Scientist: The target is a Roadblock/LAMTOR2 domain-containing protein from Candidatus Lokiarchaeota, and its sequence, possibly one domain of it, is: MDIEQLIPEFNAFQQEFPDFDLFIILASDGEVLYSSNPEKVNPEETRSLMHAWLKRESACMFGQKRYPILSWEPLQFAARNVKGKDALVGTITQSSYYLLAHLKAGAELAPAIGAIQLNRKFWKLI
The binder is a nanobody, numbered straight along the chain like the target, and it starts as: QVQLQESGGGLVQAGGSLRLSCATSTHLSSRYIMAWFRQAPGKEREFVAVLFLRRGVTDYANSVKNRFTISRDNAKNTVYLQMNSLKPEDTAVYYCAAGTRPLAVHLSSNYANWGQGTQVTVSS

Computed backbone of the complex, before any changes:
Amino acid sequence: MDIEQLIPEFNAFQQEFPDFDLFIILASDGEVLYSSNPEKVNPEETRSLMHAWLKRESACMFGQKRYPILSWEPLQFAARNVKGKDALVGTITQSSYYLLAHLKAGAELAPAIGAIQLNRKFWKLI
Amino acid sequence: QVQLQESGGGLVQAGGSLRLSCATSTHLSSRYIMAWFRQAPGKEREFVAVLFLRRGVTDYANSVKNRFTISRDNAKNTVYLQMNSLKPEDTAVYYCAAGTRPLAVHLSSNYANWGQGTQVTVSS
């Protein structure tokens, strides 16, 4: 994994899908390997989020908000905050990293479709 | 251990420009990653910009994107931060940092070498 090569790819992806405003690369234990905005990321929350994803818990916490989980699939993680109407989406990558992203409130992109687009773009890059 | 020294800080009116310099004690190999961080009074140190020396890729905090530019001059062993369209909220002590770890580059803990800082004050 080469973060220097990934940064332009995240920028290009965000230009194509502007509803995304945060990208995070996680190890399977929730360790933050990269974030496009570290101010938005709490490492204790990402550790608990990976546990919730992998153990199929009903919800996760991120940014001090609760996100009921809609899909635990390795290729199509999706969770949505009901009050704020924003979402978390994610996918495993070819090298077994976890790419997590945030969709803004009011996004036109459905969370499941967002996860598919992340997987399609980043599967072999991460 | 590489030594870093910032300069170029000062007082500037909103809308103005300023260029910070970070002199390095020696030529830095392509494995180095250079960054600028800033700390306003009562706030935590925050990421501003990063430059990967290997390929010249840059990245920026959202709050400074399209206003600030990180660059380098190999002949002078100097990294720059060009700051345009300055706002009062850009007021802070600016720190230059150097490290070699290619992950978590937006975190201050990623960097082993730091300058002393230079004050930038933007008045309305």
Every structure and every outcome here is computed; a change in binding is a prediction, not a measurement.

Scientist: Trial 1 combines R55F in CDR2 with V105I and S109D in CDR3. In the starting design, binder R55 forms a salt bridge with target D2 and E4, makes a backbone hydrogen bond to E4, and packs against E4 and Q5. V105 and S109 have no steady target contact. Does the R55F, V105I, S109D variant hold on to the target more tightly?

Colleague: Seemingly not; its predicted grip loosens. The model can't settle on a trustworthy placement, so there are no new contacts to read. Phenylalanine has no charge to offer D2 and E4, which may contribute, but the three replacements come together and none can be blamed alone. The starting design remains the running best.

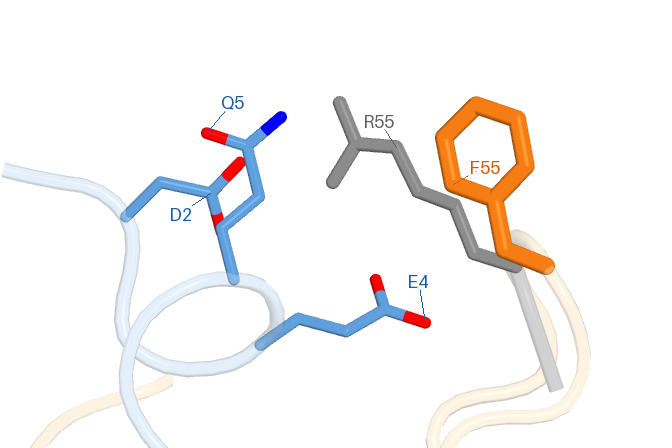
R55F laid onto the earlier design's pose, near target D2, E4 and Q5, with the old side chain gray, the new one orange and the target's residues blue. Here and below, any dashes link polar atoms that lie close in one sampled model; the text follows the consensus of the predictions, so the two can differ.

Scientist: Trial 2 pairs G56H in CDR2 with L103F in CDR3. G56 only grazes target E4, while L103 packs against M1 and I3. I hope you don't mind my asking, but does G56H with L103F reduce how well the binder holds onto the target?

Colleague: Yes, the predicted hold is reduced. Again the model gives no reliable pose. Both new side chains are bulkier than the old ones, so crowding is possible, though nothing here shows it directly or separates the two. The starting design carries on.

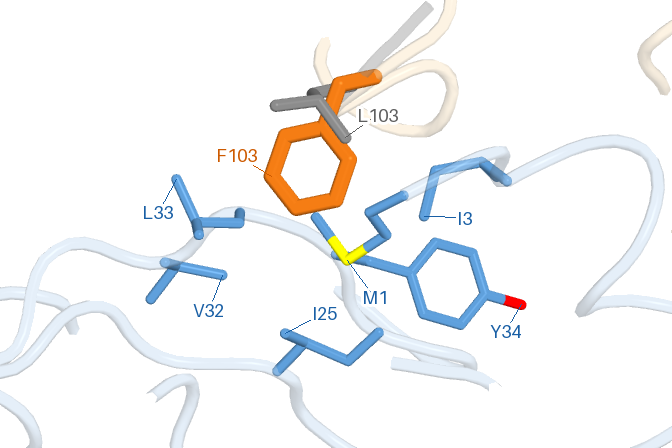
L103F laid onto the earlier design's pose, with target M1, I3, I25, V32, L33 and Y34.

Scientist: Trial 3 returns to position 55 with R55D, alongside L107W in CDR3. R55 still has its salt bridge with D2 and E4, its backbone hydrogen bond to E4, and its packing on E4 and Q5. L107 just brushes P38. What happens to binding in the R55D, L107W variant?

Colleague: It likely goes down. No dependable arrangement of the interface emerges. Aspartate would put a negative charge where the target already has two, a plausible source of repulsion. L107W could matter too, and this pair can't tell us. The starting design is still the running best.

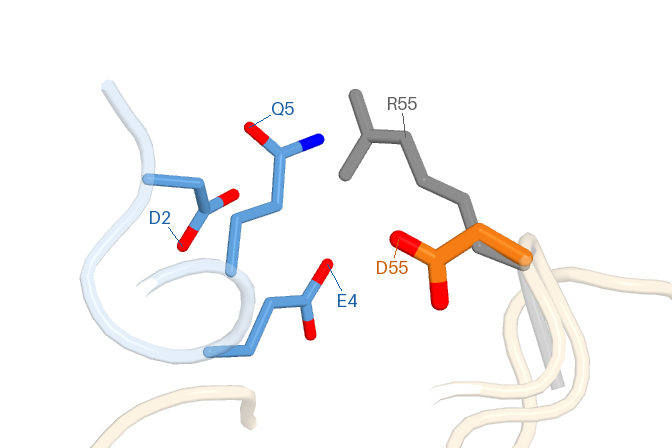
R55D in close-up, with target D2, E4 and Q5.

Scientist: Trial 4 has three replacements: R54S in CDR2, and L103T and V105I in CDR3. R54 lightly touches E4, L103 packs on M1 and I3, and V105 has no steady contact. Does the binder bind the target better with R54S, L103T and V105I?

Colleague: Yes, better, by the prediction. S54 now hydrogen-bonds to E4, and I105 lightly touches I3 and I7. T103 has only slight contact with M1, I3 and L33, less than the leucine had. Elsewhere, R55 no longer packs on Q5, nor V57 on P8. The new bond to E4 may help, but the gain belongs to the set. All three replacements are carried forward in the new running best.

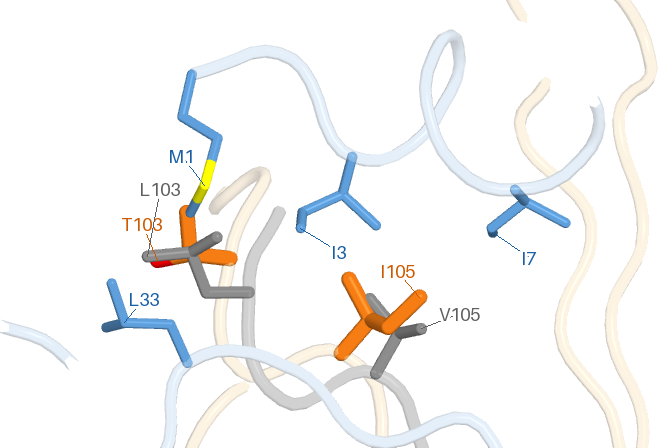
L103T and V105I in close-up, with target M1, I3, I7 and L33.

Scientist: Trial 5 adds P102K and N110R, both in CDR3. P102 touches I3 only slightly, and N110 has no steady target contact. Is the P102K, N110R variant worse at binding than the running best?

Colleague: No, it's predicted to be far better. K102 keeps the same light touch on I3, and R110 now reaches the edge of E31. An arginine near a glutamate is a favorable pairing of charges, which may be part of the reason. Contacts this light don't account for so large a gain, and the two replacements aren't separated. Both are kept.

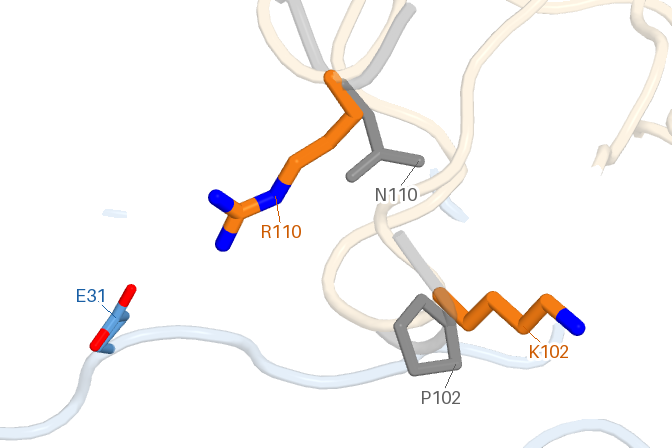
P102K and N110R in close-up, with target E31.

Scientist: Trial 6 changes F52N and V57N in CDR2 and A104Y in CDR3. F52 and V57 each pack on E4 and I7. A104 pairs with L33, backbone to backbone, through a hydrogen bond. Does the F52N, V57N, A104Y variant hold on to the target more tightly?

Colleague: Seemingly not; its predicted grip loosens by a large margin. The model loses confidence in where everything sits. Two greasy side chains that covered I7 become polar, which probably costs something. A104Y also puts a bulky residue at a backbone contact, so the blame can't be divided. The design from trial 5 stays in place.

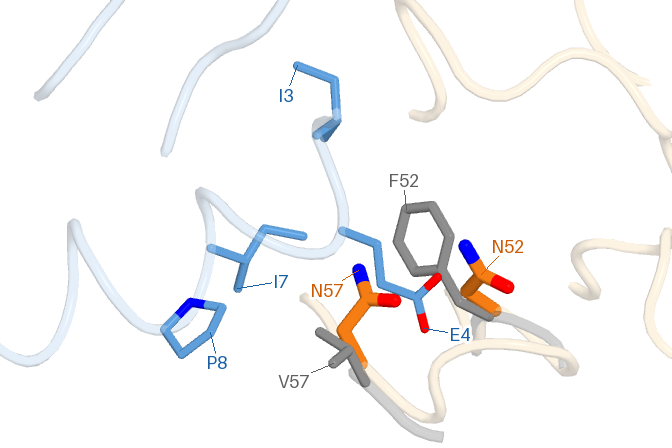
V57N and F52N laid onto the earlier design's pose, with target I3, E4, I7 and P8.

Scientist: Trial 7 is a single replacement in CDR3, L107Y. In the running best, L107 has no steady contact with the target. I hope you don't mind my asking, but does L107Y reduce how well the binder holds onto the target?

Colleague: No, the predicted hold becomes firmer. Y107 packs on V32 and P43, so a side chain that was idle now covers target surface. Its large aromatic ring likely suits those two nonpolar residues. Two other contacts appear as well: a backbone hydrogen bond from G56 to E4, and packing of T103 on L33. With only one replacement, the gain can be credited to L107Y, and it joins the running best.

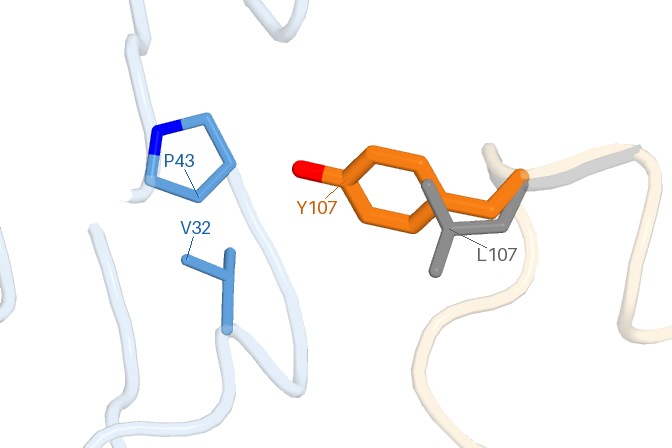
L107Y in close-up, with target V32 and P43.

Scientist: Trial 8 brings F52W and S54E in CDR2 and H106K in CDR3. F52 packs on I3, E4 and I7, and S54 hydrogen-bonds to E4. H106 packs on Y34, S35 and P38, and its side chain bonds to the backbone of S35. What happens to binding in the F52W, S54E, H106K variant?

Colleague: It likely goes down, and far down. W52 covers the same three residues as before. E54, however, sits close to E4 with the same charge, a likely source of repulsion. K106 keeps P38 but gives up Y34 and S35, bonding to the backbone of S36 instead. R55 regains Q5 and Y107 adds P38, while G56 loses its bond to E4, D59 its bond to Y34, and N62 its packing on N37. The three replacements can't be untangled, and the trial 7 design stays the running best.

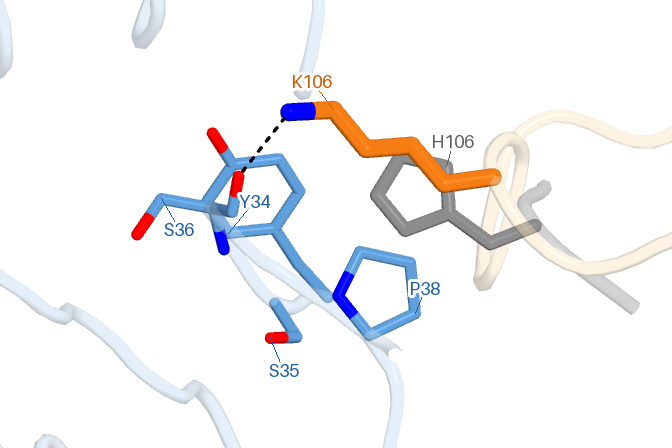
H106K in close-up, with target Y34, S35, S36 and P38.

Scientist: Trial 9 is D59E alone, in CDR2. D59 packs on I7 and hydrogen-bonds to Y34. Does the binder bind the target better with D59E?

Colleague: No, worse, according to the prediction. Yet E59 keeps the packing on I7 and the bond to Y34, and even packs on Y34 too. The charge is unchanged and the side chain is merely longer, so the contacts don't explain the drop. The running best keeps D59.

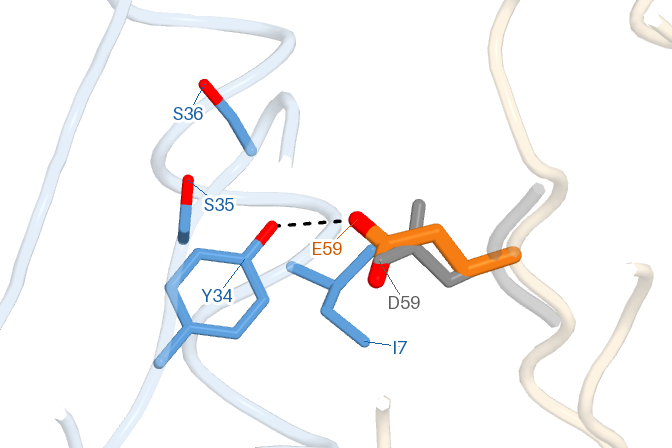
D59E in close-up, with target I7, Y34, S35 and S36.

Scientist: Trial 10 combines F52Y in CDR2 with T103H and R110K in CDR3. F52 packs on I3, E4 and I7, T103 packs on L33, and R110 now forms a full salt bridge with E31. Is the F52Y, T103H, R110K variant worse at binding than the running best?

Colleague: Yes, far worse, as predicted. H103 still packs on L33, and K110 keeps the salt bridge. The visible loss is at position 52, where Y52 covers E4 and I7 but no longer I3. The added hydroxyl makes that ring more polar, which may suit this greasy patch less. That is a modest change for so large a drop, and the trio hides each one's share. None is carried forward.

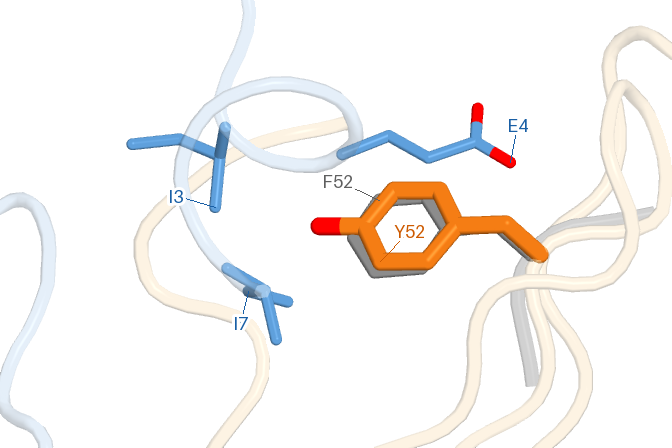
F52Y in close-up, with target I3, E4 and I7.

Scientist: Trial 11 has D59Y in CDR2, with T103E and H106N in CDR3. D59 packs on I7 and bonds to Y34, and T103 packs on L33. H106 packs on Y34, S35 and P38 and bonds to the backbone of S35. Does the D59Y, T103E, H106N variant hold on to the target more tightly?

Colleague: Seemingly not; its predicted grip loosens greatly. The modelled interface is too uncertain to list new contacts. T103E would set a charge beside nonpolar L33, one possible cost among three simultaneous changes. The running best is untouched.

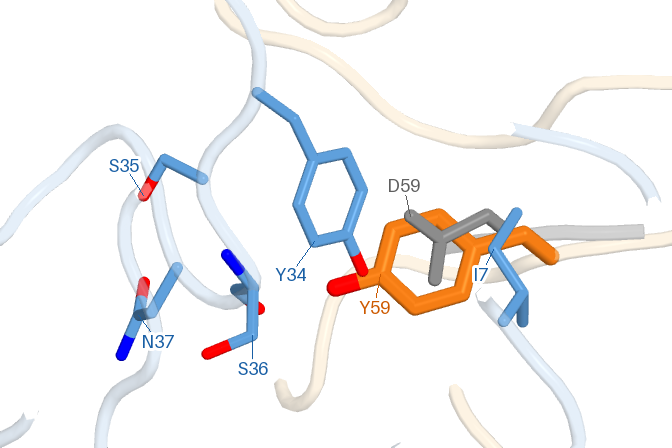
D59Y in close-up, with target I7, Y34, S35, S36 and N37.

Scientist: Trial 12 is V57H alone, in CDR2. V57 packs on E4 and I7. I hope you don't mind my asking, but does V57H reduce how well the binder holds onto the target?

Colleague: Yes, the predicted hold is reduced, and by a lot. H57 actually gains hydrogen bonds with E4, one from its own backbone and one from its side chain to E4's backbone, and still packs on E4. What it gives up is I7. R55 picks up Q5, but D59 loses its bond to Y34. Swapping a greasy side chain for a more polar one probably costs more at I7 than the new bonds return. V57 stays.

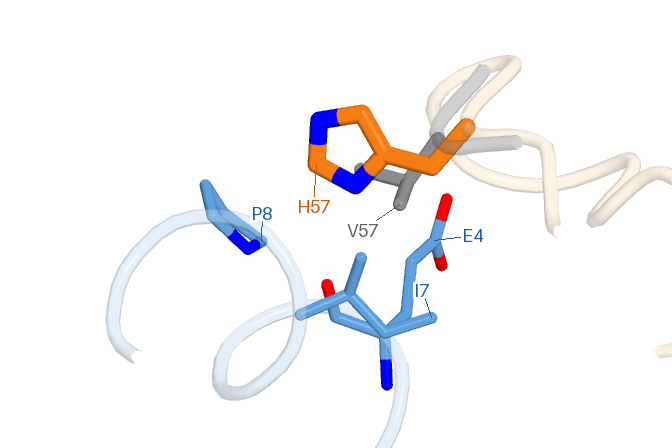
V57H in close-up, with target E4, I7 and P8.

Scientist: Trial 13 tries the same position with V57K, so the starting contacts are again E4 and I7. What happens to binding in the V57K variant?

Colleague: It likely goes down, though less severely than with histidine. K57 makes a backbone hydrogen bond to E4 and packs on it, but I7 is lost again. Even a positive charge beside a glutamate doesn't appear to make up for the missing nonpolar contact. V57 remains in the running best.

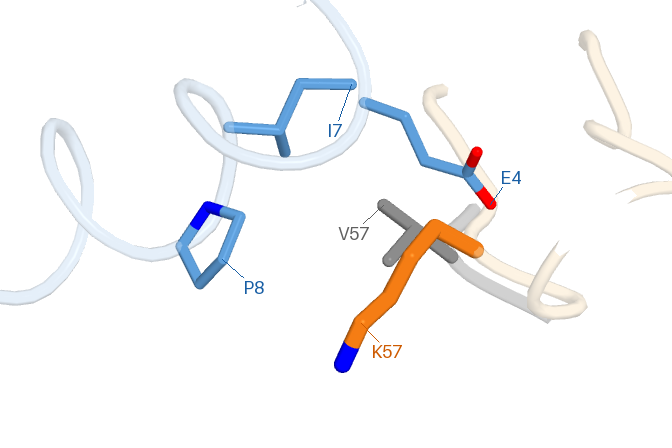
V57K in close-up, with target E4, I7 and P8.

Scientist: Trial 14 pairs F52W in CDR2 with Y107Q in CDR3. F52 packs on I3, E4 and I7, and Y107 packs on V32 and P43. Does the binder bind the target better with F52W and Y107Q?

Colleague: No, far worse, by the prediction. W52 holds the same three neighbors. Q107 swaps its packing for a hydrogen bond to the backbone of V32, and the bonds from G56 to E4 and D59 to Y34 disappear. Losing the aromatic ring at 107 is a likely cost, in keeping with the gain L107Y brought, but F52W may contribute. The running best is unchanged.

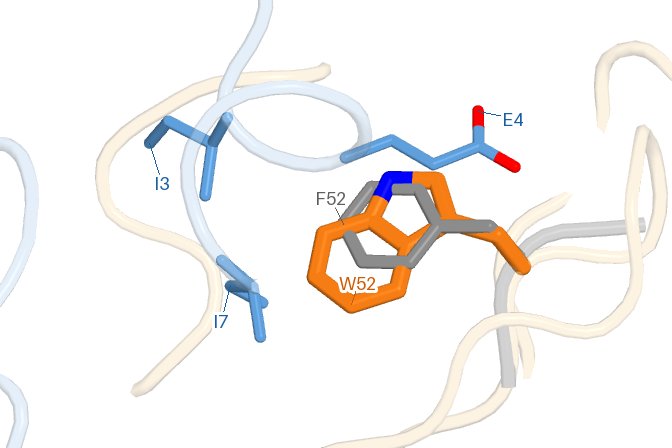
F52W in close-up, with target I3, E4 and I7.

Scientist: Trial 15 is R55K alone, in CDR2. R55 has its salt bridge with D2 and E4, its backbone hydrogen bond to E4, and its packing on E4. Is the R55K variant worse at binding than the running best?

Colleague: No, they're predicted to be comparable. K55 keeps the backbone bond and the packing on E4, but the salt bridge is gone, and T103 no longer packs on L33. Lysine does keep the positive charge near two acids, which may be why so little changes. Without a gain, it isn't adopted, and R55 stays.

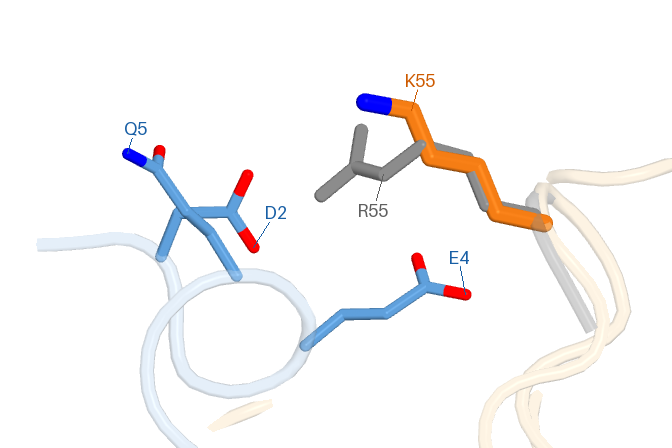
R55K in close-up, with target D2, E4 and Q5.

Scientist: Which design is the overall best, then?

Colleague: The one from trial 7, predicted to bind far better than the start. It carries R54S, P102K, L103T, V105I, L107Y and N110R: QVQLQESGGGLVQAGGSLRLSCATSTHLSSRYIMAWFRQAPGKEREFVAVLFLSRGVTDYANSVKNRFTISRDNAKNTVYLQMNSLKPEDTAVYYCAAGTRKTAIHYSSRYANWGQGTQVTVSS

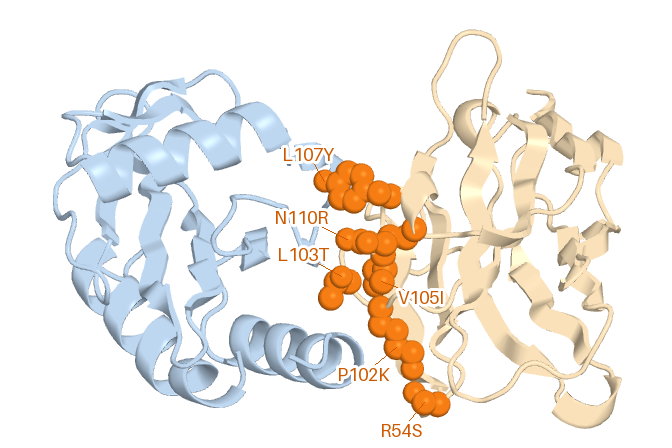
The whole final complex, target pale blue and binder pale orange, with the side chains that differ from the start as orange spheres.

Scientist: What does this target want from a binder?

Colleague: The predictions favor a greasy CDR2 surface over I3 and I7. V57 is the clearest case: histidine and lysine each fare worse alone, and both lose I7. Phenylalanine at 52 is the safest choice, though its alternatives were only tried in company.

Scientist: And around the target's acids?

Colleague: Positive or small polar side chains. At 55, arginine and lysine look equivalent, while phenylalanine and aspartate appear only in weaker combinations. Serine at 54 bonds to E4, and a glutamate there is best avoided. R110 pairs with E31; lysine keeps that bridge, but its own effect is unclear. D59 is the exception, an acid worth keeping for its bond to Y34, since even glutamate does worse.

Scientist: And the rest of CDR3?

Colleague: Tyrosine at 107, over V32 and P43, has the best support, having been tested alone. Keep H106 against Y34, S35 and P38, A104 for its backbone pairing with L33, and a modest threonine at 103, but hold those three more loosely, because their replacements always came in groups. One blemish remains untested: binder E46 sits near target E39 with the same charge.